# Antibody Fv variants against an HTH ArsR-type domain

The target is an HTH ArsR-type domain-containing protein from Rhodobacterales.

Target sequence (residues cited without a prefix): MERSKVLASLSALANEDRLDLVRLLVPRGSEGMAAGDIGRALGLSASRLSFHLSVLEQAGLVTSRRVSRNVIYATDLAGIGGAISYLLADCCMDHPEVLACCGASARHALHLVAEGDRSPRLADPGFTDRSVTGRDVTGPES

Starting Fv (heavy chain H: and light chain L:, each numbered sequentially): VH: QVQLVQSGAEVKKPGASVKVSCKASGYNFKAYLMHWVRQAPGQGLEWMGYIIPVLDTTKYNEKFKGKATMTSDTSASTAYMELSSLRSDDTAVYYCARTDPVLLYMAYWGQGTTVTVSS VL: DIVMTQSPSTLSASVGDRVTITCKASQSVDGLLAWYQQKPGKAPKLLISDADSLESGVPSRFSGSGSGTEFTLTISSLQPDDFATYFCQQTRELPSTFGQGTKLEIK

Co-folded model of the target and the binder:
Amino acid sequence: MERSKVLASLSALANEDRLDLVRLLVPRGSEGMAAGDIGRALGLSASRLSFHLSVLEQAGLVTSRRVSRNVIYATDLAGIGGAISYLLADCCMDHPEVLACCGASARHALHLVAEGDRSPRLADPGFTDRSVTGRDVTGPES
Amino acid sequence: QVQLVQSGAEVKKPGASVKVSCKASGYNFKAYLMHWVRQAPGQGLEWMGYIIPVLDTTKYNEKFKGKATMTSDTSASTAYMELSSLRSDDTAVYYCARTDPVLLYMAYWGQGTTVTVSS
Amino acid sequence: DIVMTQSPSTLSASVGDRVTITCKASQSVDGLLAWYQQKPGKAPKLLISDADSLESGVPSRFSGSGSGTEFTLTISSLQPDDFATYFCQQTRELPSTFGQGTKLEIK
């Protein structure tokens, strides 16, 4: 992923409303949420919401589709994953202490699903809720 | 299949508090808003507010601010509503409800929890 | 707050009858209105969203119409299973509000 695109993604996420917006949408996966419903849920005016969605879409963090009279927004998991992969691999050079923080969180989340102790580097079975992300995390071997 | 199972009926004295639970299954709990609706005996439905589990934030109907406290435990897929300083006019059936993903319409409902406040 | 007023409060009808229930809003809710059915001791059931969109699994004898401030729920031919209380709900703004209900009774 190009450095300039990663910088745009990180800059777009450095805002309370945009971070909440992405966090609201991530667990919905491709189902997404209508723009009007997002605005009501987060207490955002139509103009502020439109601005934030535009910033996120230009940064490659959300996508949109029209369904009937609604515009549905969903997270772009490839965009989010690319920015995270850059931070871990290219920026932090897979530093063991950084990866261990992610592994600890992932192991706590996976404790109820699977018993697997991995090296400090993440292994293939990432934390996923099938309704949110599916099985798309390959771990730190990138 | 989406299912919402609420805690059992409660009988309380005035001044007490009660915490109603709503355990969700069949969907990603944190992906959807959870609403609370009350229905006093022989009366209509009244929207109390909602929680956004992924953000751990709430919106209350102003009428219920200070009366109701809504929380969630995403690890247990359970929403909670606590009613404080109970009065006899808090006697009602309390429902949890999940919306349809697109709109604020309540497509899935718990079975209801009857709270009775009597001296 | 937007006040939703239903009429009539109680309606007596026979199996096979065509029934209309009206819901009026104190200000425009555009088309952001739902209809619910509730039987004694049960939770409400969503019948119609967006004023006129029939929910999956709801019989086609139910229909909704209206926009702005005036809405109707119509049951074209009553069945025994339709005797219940019906509520409208606006979701145009918070707090979301319900009508007071219409009890549909067997004559």
């Amino acid at each position: 992923m190009e450095r300039s695109k990663v910088l745009a993604s990180l800059s777009a996420l450095a805002n309370e409303d945009r971070l909440d917006l992405v966090r609201l949408l991530v667990p919905r996966g491709s189902e997404g949420m209508a723009a009007g419903d997002i605005g009501r849920a987060l207490g955002l005016s139509a103009s502020r919401l439109s601005f934030h969605l535009s910033v996120l879409e230009q940064a490659g963090l959300v996508t949109s589709r029209r369904v009937s009279r609604n515009v549905i927004y969903a997270t772009d998991l490839a965009g989010i994953g690319g920015a995270i992969s850059y931070l871990l691999a290219d920026c932090c050079m897979d530093h063991p202490e950084v990866l261990a923080c992610c592994g600890a969180s992932a192991r706590h989340a996976l404790h109820l699903v699977a018993e697997g102790d991995r090296s400090p580097r993440l292994a293939d079975p990432g934390f996923t809720d099938r309704s949110v992300t599916g099985r798309d995390v390959t771990g730190p071997e990138s | 299949q989406v299912q919402l199972v609420q805690s059992g009926a409660e009988v309380k004295k005035p001044g007490a508090s009660v915490k109603v639970s709503c355990k969700a299954s069949g969907y990603n709990f944190k992906a959807y808003l959870m609403h609370w609706v009350r229905q006093a005996p022989g009366q209509g439905l009244e929207w109390m507010g909602y929680i956004i589990p992924v953000l751990d934030t709430t919106k209350y109907n102003e009428k219920f601010k200070g009366k109701a406290t809504m929380t969630s435990d995403t690890s247990a897929s359970t929403a909670y509503m606590e009613l404080s300083s109970l009065r006899s006019d808090d006697t009602a059936v309390y429902y949890c409800a999940r919306t349809d993903p697109v709109l604020l319409y309540m497509a899935y409902w718990g079975q209801g929890t009857t709270v009775t406040v009597s001296s | 707050d937007i006040v939703m007023t239903q009429s009539p409060s109680t309606l007596s009808a026979s199996v096979g009858d065509r029934v209309t229930i009206t819901c009026k809003a104190s200000q425009s809710v555009d088309g952001l209105l739902a209809w619910y059915q509730q039987k004694p001791g049960k939770a409400p059931k969503l019948l119609i969203s967006d004023a006129d969109s029939l929910e999956s699994g709801v019989p086609s004898r139910f229909s909704g119409s209206g926009s702005g401030t005036e809405f109707t729920l119509t049951i074209s031919s009553l069945q025994p299973d339709d005797f219940a209380t019906y509520f409208c709900q606006q979701t145009r703004e918070l707090p979301s509000t319900f009508g007071q209900g219409t009890k549909l009774e067997i004559k």

All structures here are computer models, and all effects on binding are predicted from them rather than measured.

## H:L55K + L:T91Y

The H:L55K + L:T91Y variant ranks lower than the starting Fv, which remains the reference. H:Leu55 in CDR-H2 rests against the target's helical residues Asp20 and Arg23, while L:Thr91 in CDR-L3 only grazes Arg40. Lysine could be repelled by Arg23, and tyrosine needs more room than threonine, but the variant cannot be placed reliably enough to check either idea.

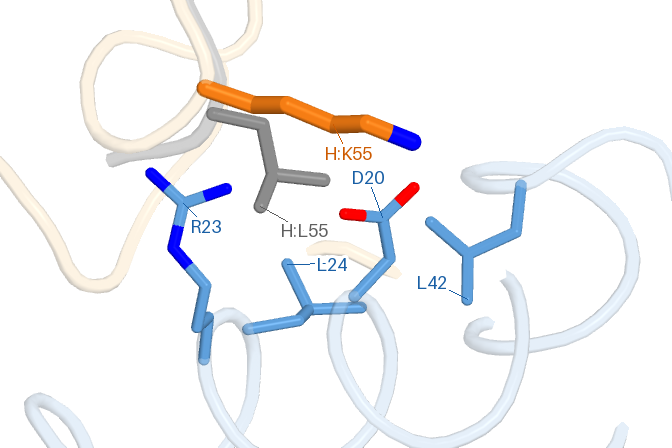
H:L55K laid onto the reference pose near Asp20 and Arg23, with the old side chain gray, the new one orange and target residues blue. In every panel, a dashed line is a polar contact in that particular model; the discussion ignores those that don't recur across predictions.

## H:L103Y + L:G31Y

H:L103Y + L:G31Y is predicted to improve binding and becomes the reference. In CDR-H3, H:Leu103 hydrogen-bonds to Asp37 through its backbone, whereas H:Tyr103 lies against Asn70. In CDR-L1, L:Gly31 has no consistent partner, but L:Tyr31 reaches the loop residue Arg69. The pose shifts, and L:Asp50 gains a hydrogen bond to Asn70. Aromatic rings suit flat guanidinium and amide groups, so the pair may help by extending the interface over this patch.

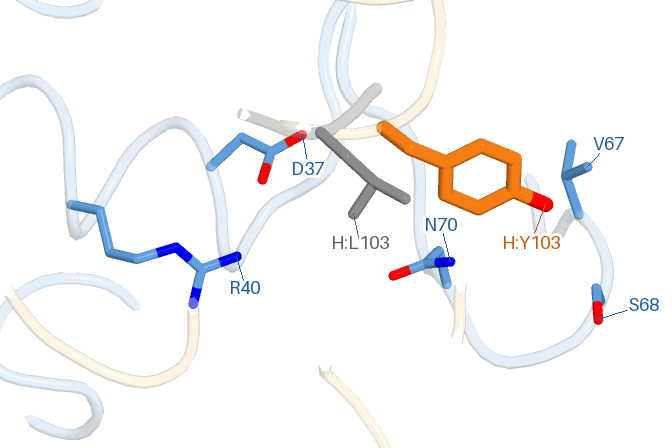
H:L103Y with target residues Asp37, Arg40 and Asn70.

## H:V54E + H:P101W

H:V54E + H:P101W is expected to reduce affinity sharply and is dropped. In the reference, H:Val54 nestles against Arg23 and Pro27, with its backbone bonded to Arg23. H:Pro101 touches Glu31 and makes a backbone hydrogen bond to Arg28. The variant has no dependable pose, so the cause is uncertain: glutamate may be costly to bury, or tryptophan may disturb a loop shape held by proline.

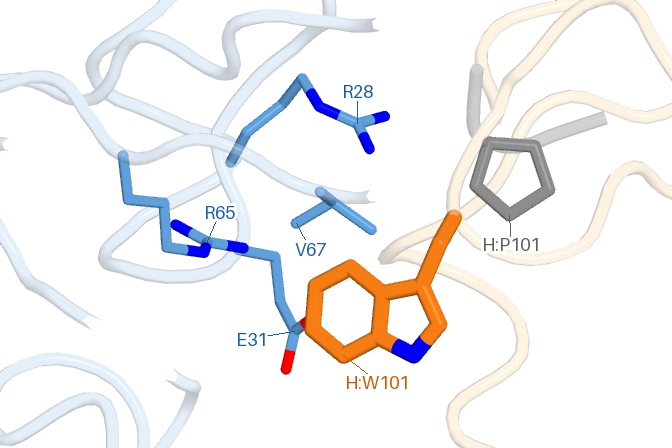
H:P101W with target residues Arg28, Glu31, Arg65 and Val67.

## H:Y103H + L:L32D

With H:Y103H + L:L32D, the Fv is more likely to bind, by the model, and both substitutions join the reference. H:His103 keeps the contact with Asn70, and its smaller, polar ring also meets Asp37 and hydrogen-bonds to it. L:Leu32 only brushes Arg40, whereas L:Asp32 forms a salt bridge with it.

The pose shifts again, bringing H:Tyr32 and H:Val102 against Glu31 and H:Leu104 against Met33. Giving the charged helix face complementary partners probably helps, though the shares of the two substitutions cannot be separated.

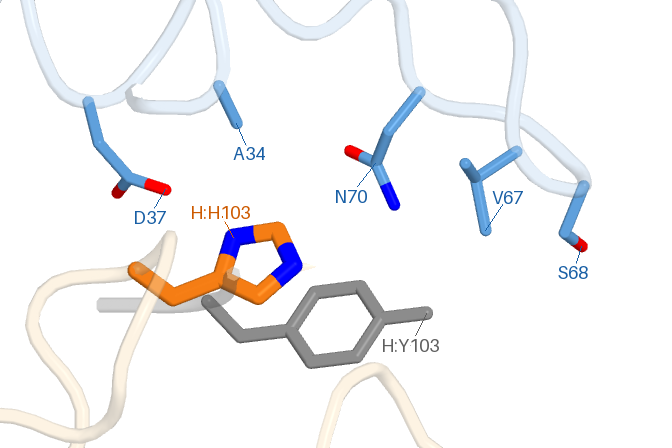
H:Y103H with target residues Ala34, Asp37 and Asn70.

## H:A31I + L:Y31W

H:A31I + L:Y31W is predicted to destabilize the complex greatly, so the reference stands. H:Ala31 in CDR-H1 sits against Pro27 and Arg28, with a backbone hydrogen bond to Arg28. Isoleucine keeps the packing but loses the bond, perhaps because its branched side chain holds the backbone away. L:Trp31 contacts Arg69 as tyrosine does, and L:Arg92 gains a backbone hydrogen bond to Arg40. These modest differences do not fully explain so large a drop.

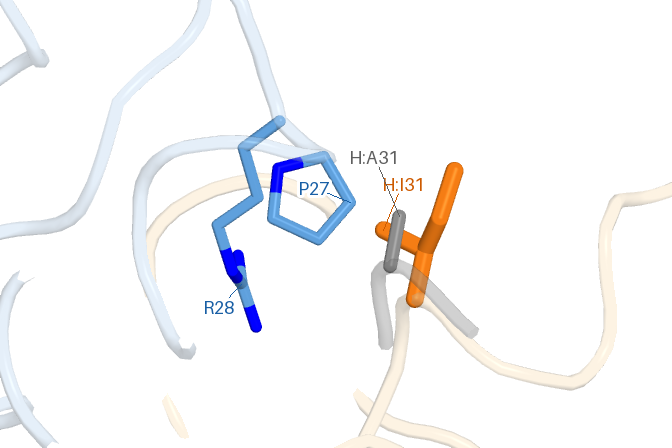
H:A31I with target residues Pro27 and Arg28.

## H:V102T + H:H103S

The H:V102T + H:H103S variant ranks far lower and is not kept. H:Val102 touches Glu31 and the strand residue Ile72, and its backbone hydrogen-bonds to that of Ala34. Threonine, similar in shape but polar, retains only the Ile72 contact. H:Ser103 scarcely reaches Asp37, giving up histidine's hydrogen bond and its contact with Asn70.

Nearby, H:Tyr32 loses its packing against Glu31, and H:Leu104 trades Met33 for Arg40. Together the substitutions appear to loosen the fit of CDR-H3.

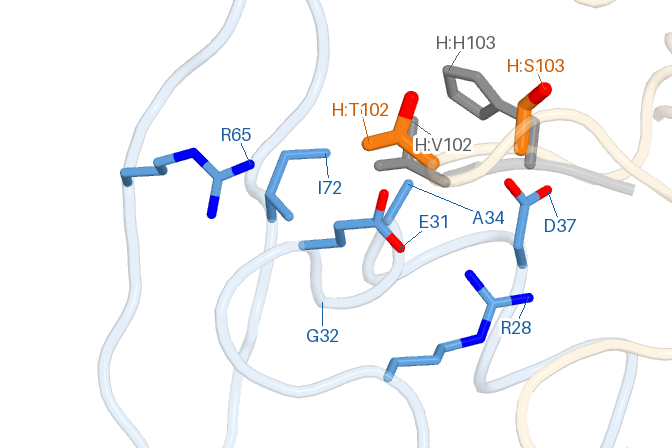
H:V102T + H:H103S with target residues Glu31, Ala34, Asp37 and Ile72.

## H:A31Y + H:V54L

H:A31Y + H:V54L makes the Fv much less likely to bind, by the model, and is set aside. H:Ala31 and H:Val54 both touch Pro27, and their backbones bond to Arg28 and Arg23, respectively. Such a close approach to the helix may leave little room for larger side chains, although the variant yields no trustworthy structure to show a clash.

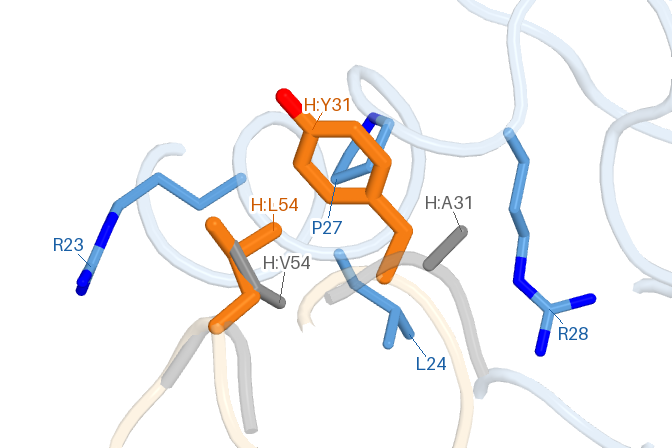
H:A31Y + H:V54L laid onto the reference pose, with Arg23, Leu24, Pro27 and Arg28.

## H:Y32N + L:T91A

H:Y32N + L:T91A is predicted to impair binding severely, leaving the reference unchanged. H:Tyr32 spreads across Arg28 and Glu31 and hydrogen-bonds to Glu31, while asparagine offers only a hydrogen bond to Arg28. L:Ala91 preserves threonine's backbone bond to Arg40.

New hydrogen bonds form elsewhere, to Asp37, Arg40 and Ala41, but H:Val102 loses its packing against Glu31, as does H:His103 against Asp37. The added polar contacts seem a poor exchange for close packing.

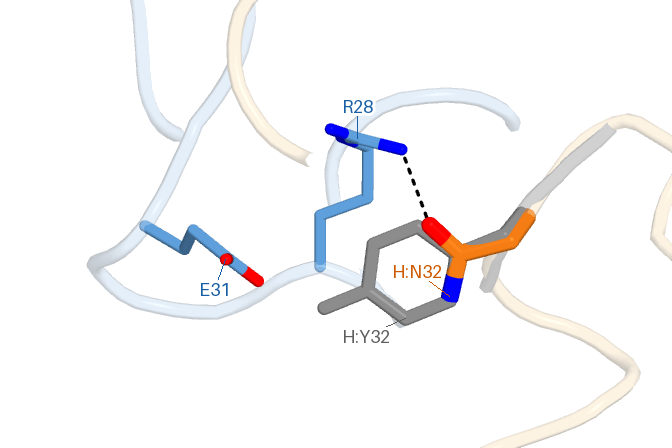
H:Y32N with target residues Arg28 and Glu31.

## H:I52H + H:L55D

H:I52H + H:L55D is expected to reduce affinity greatly and is discarded. H:Ile52 covers Ala41, and H:Leu55 lies along Asp20 and Arg23. The substitutions make this nonpolar part of CDR-H2 polar and could put a carboxylate beside Asp20. Either effect might matter, but the modelled pose is too uncertain to tell.

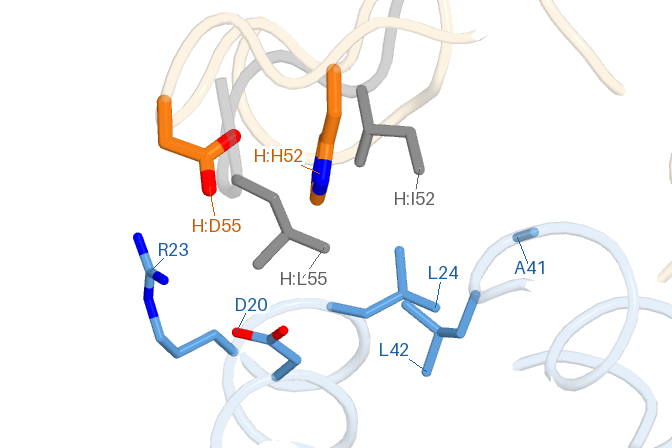
H:I52H + H:L55D laid onto the reference pose, with Asp20, Arg23 and Ala41.

## H:L104H + L:T91D

H:L104H + L:T91D ranks lower, and the reference holds. H:Leu104 contacts Met33 and Asp37, whereas histidine contacts Asp37 and Arg40, leaving the nonpolar methionine. L:Asp91 replaces threonine's backbone bond to Arg40 with packing and a salt bridge, but also sits close to the negative Asp37.

H:Tyr32 and H:Val102 lose their packing against Glu31, and the H:Val102 bond to Ala34 disappears. These losses and the charge repulsion plausibly outweigh the salt bridge.

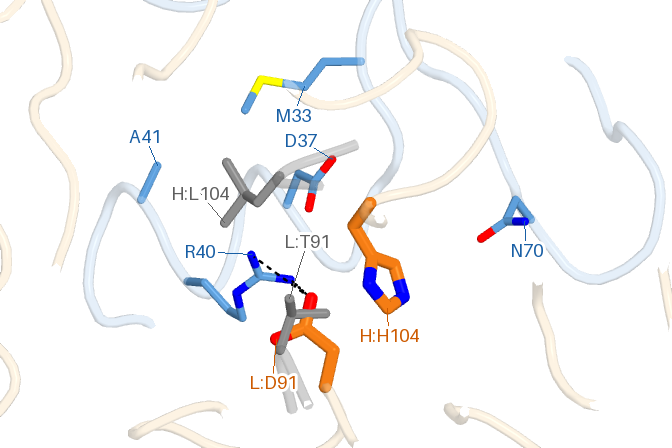
H:L104H + L:T91D with target residues Met33, Asp37 and Arg40.

## H:L104V + L:T91V

H:L104V + L:T91V is predicted to destabilize the complex and is not carried forward. H:Val104 still touches Asp37 and adds a backbone hydrogen bond to it, but no longer reaches Met33. L:Val91 keeps the backbone bond to Arg40. Packing is also lost from H:Tyr32 and H:Val102 to Glu31, and from H:His103 to Asp37. Both replacements of H:Leu104 lose Met33, suggesting that leucine helps seat the loop, though each comes with a change at L:Thr91.

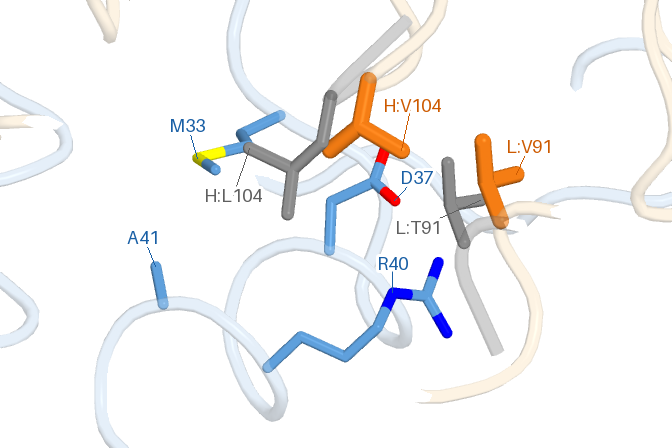
H:L104V + L:T91V with target residues Met33, Asp37 and Arg40.

## H:A31L + H:Y50R

By the model, the H:A31L + H:Y50R variant is far less likely to bind, so neither substitution is kept. H:Ala31 fits against Pro27 and Arg28, and H:Tyr50 in CDR-H2 hydrogen-bonds to the Arg40 backbone. Leucine may crowd the first site, in keeping with the isoleucine and tyrosine variants, while arginine could be repelled by Arg40. Without a reliable pose, both explanations are tentative.

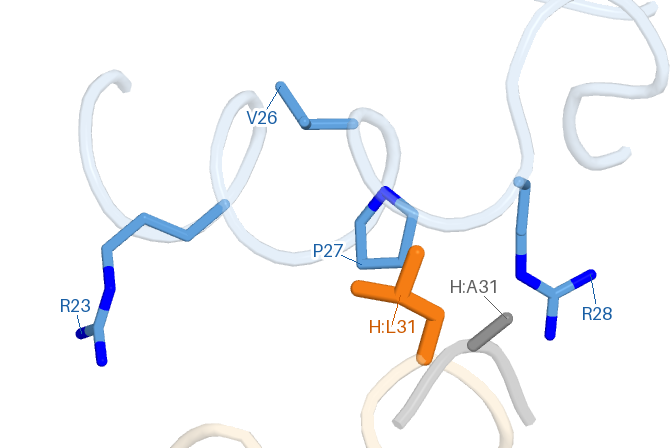
H:A31L laid onto the reference pose, with Val26, Pro27 and Arg28.

## H:L55E + L:R92D

H:L55E + L:R92D ranks much lower and is dropped. Where H:Leu55 rests against Asp20 and Arg23, glutamate forms a salt bridge with Arg23 but presses its charge close to Asp20. L:Asp92 removes the positive charge that L:Arg92 holds near Arg40, yet makes little contact with that residue. One reading is that the adjacent acid and base suit a neutral partner at H:55, since a charge that attracts one can repel the other.

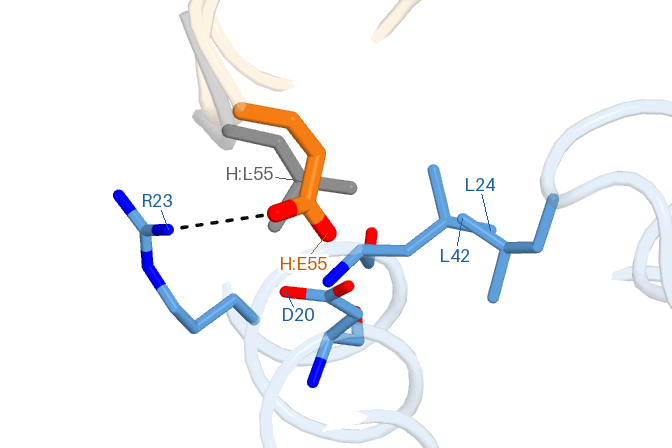
H:L55E with target residues Asp20, Arg23, Leu24 and Leu42.

## H:L55R + L:D50Y

H:L55R + L:D50Y is predicted to impair binding strongly, and the reference stays. Arginine replaces H:Leu55 beside Asp20 and Arg23, where it may face the same conflict of charges. L:Asp50 in CDR-L2 hydrogen-bonds to Asn70 and, through its backbone, to Arg69, an arrangement that a bulky tyrosine could disrupt. The model finds no convincing placement, so the new contacts are unknown.

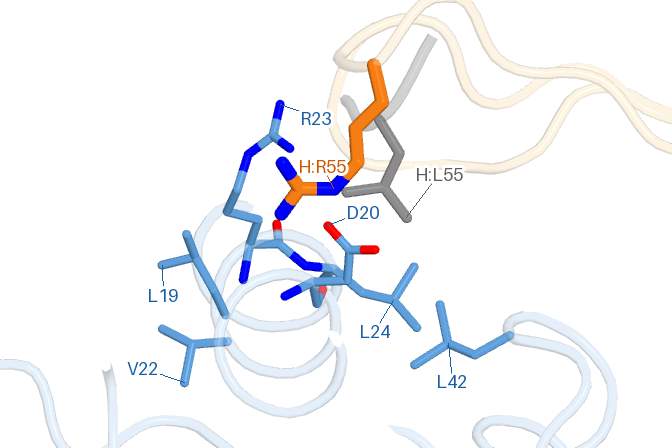
H:L55R laid onto the reference pose, with Asp20, Arg23 and Leu24.

## H:K30V + H:Y50F

H:K30V + H:Y50F is expected to enhance affinity greatly and becomes the reference. H:Lys30 only skims Pro27, whereas valine settles against its ring. H:Phe50 lacks tyrosine's hydroxyl and gives up the hydrogen bond to the Arg40 backbone, resting against Ala41 instead. L:Arg92 gains a backbone hydrogen bond to Arg40. Both substitutions match nonpolar side chains to nonpolar target residues, which probably buries surface at little cost in lost hydration, though neither is tested alone.

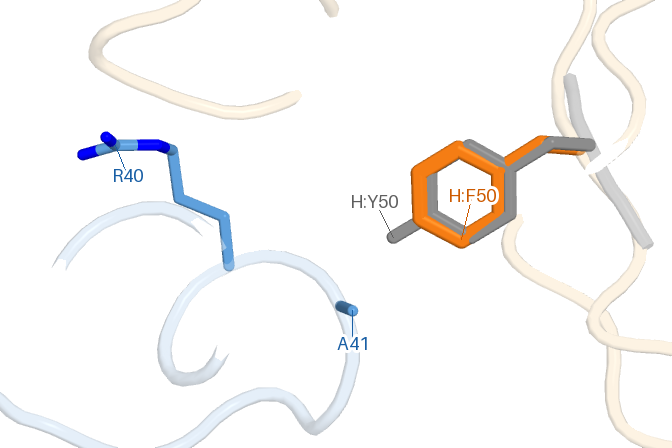
H:Y50F with target residues Arg40 and Ala41.

## H:K30V + H:Y50F + H:L103H + L:G31Y + L:L32D

This last reference is the best design of the series. It ranks far higher than the starting Fv, and its interface is predicted with confidence.

Final sequence: VH: QVQLVQSGAEVKKPGASVKVSCKASGYNFVAYLMHWVRQAPGQGLEWMGFIIPVLDTTKYNEKFKGKATMTSDTSASTAYMELSSLRSDDTAVYYCARTDPVHLYMAYWGQGTTVTVSS VL: DIVMTQSPSTLSASVGDRVTITCKASQSVDYDLAWYQQKPGKAPKLLISDADSLESGVPSRFSGSGSGTEFTLTISSLQPDDFATYFCQQTRELPSTFGQGTKLEIK

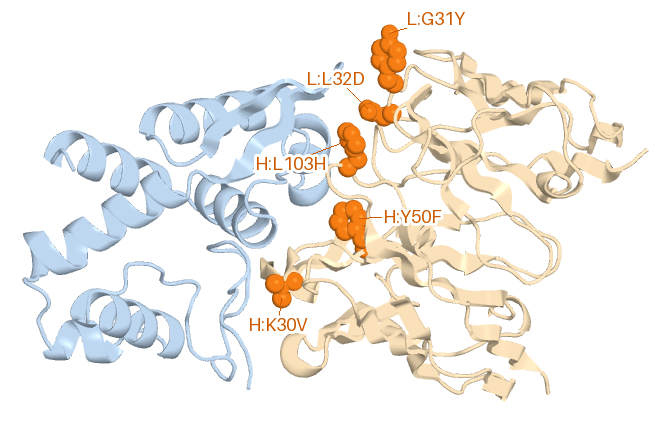
The final complex, with the target pale blue, the Fv pale orange and side chains that differ from the start as orange spheres.

## What the predictions favor

Along Asp20 to Arg28, the predictions favor compact nonpolar side chains (H:Val30, H:Ala31, H:Val54 and H:Leu55), with the ring of H:Tyr32 spanning Arg28 and Glu31. Ala41 is best covered by the hydrophobic H:Phe50 and H:Ile52. In CDR-H3, H:Pro101 and H:Val102 combine packing with backbone hydrogen bonds, H:His103 offers Asp37 a polar ring, and H:Leu104 reaches Met33. The light chain supplies an aromatic L:Tyr31 against Arg69, along with acidic partners: L:Asp32 for Arg40, L:Asp50 for Asn70 and L:Asp52 for Arg69.

Because the substitutions come in pairs, rules for single positions are inferences. The predictions disfavor added bulk at H:31, either charge at H:55, small polar residues at H:32 or H:103, and an acid at L:91 beside Asp37. They favor a salt bridge where it avoids a neighboring like charge and preserves the packing around Glu31 and Met33.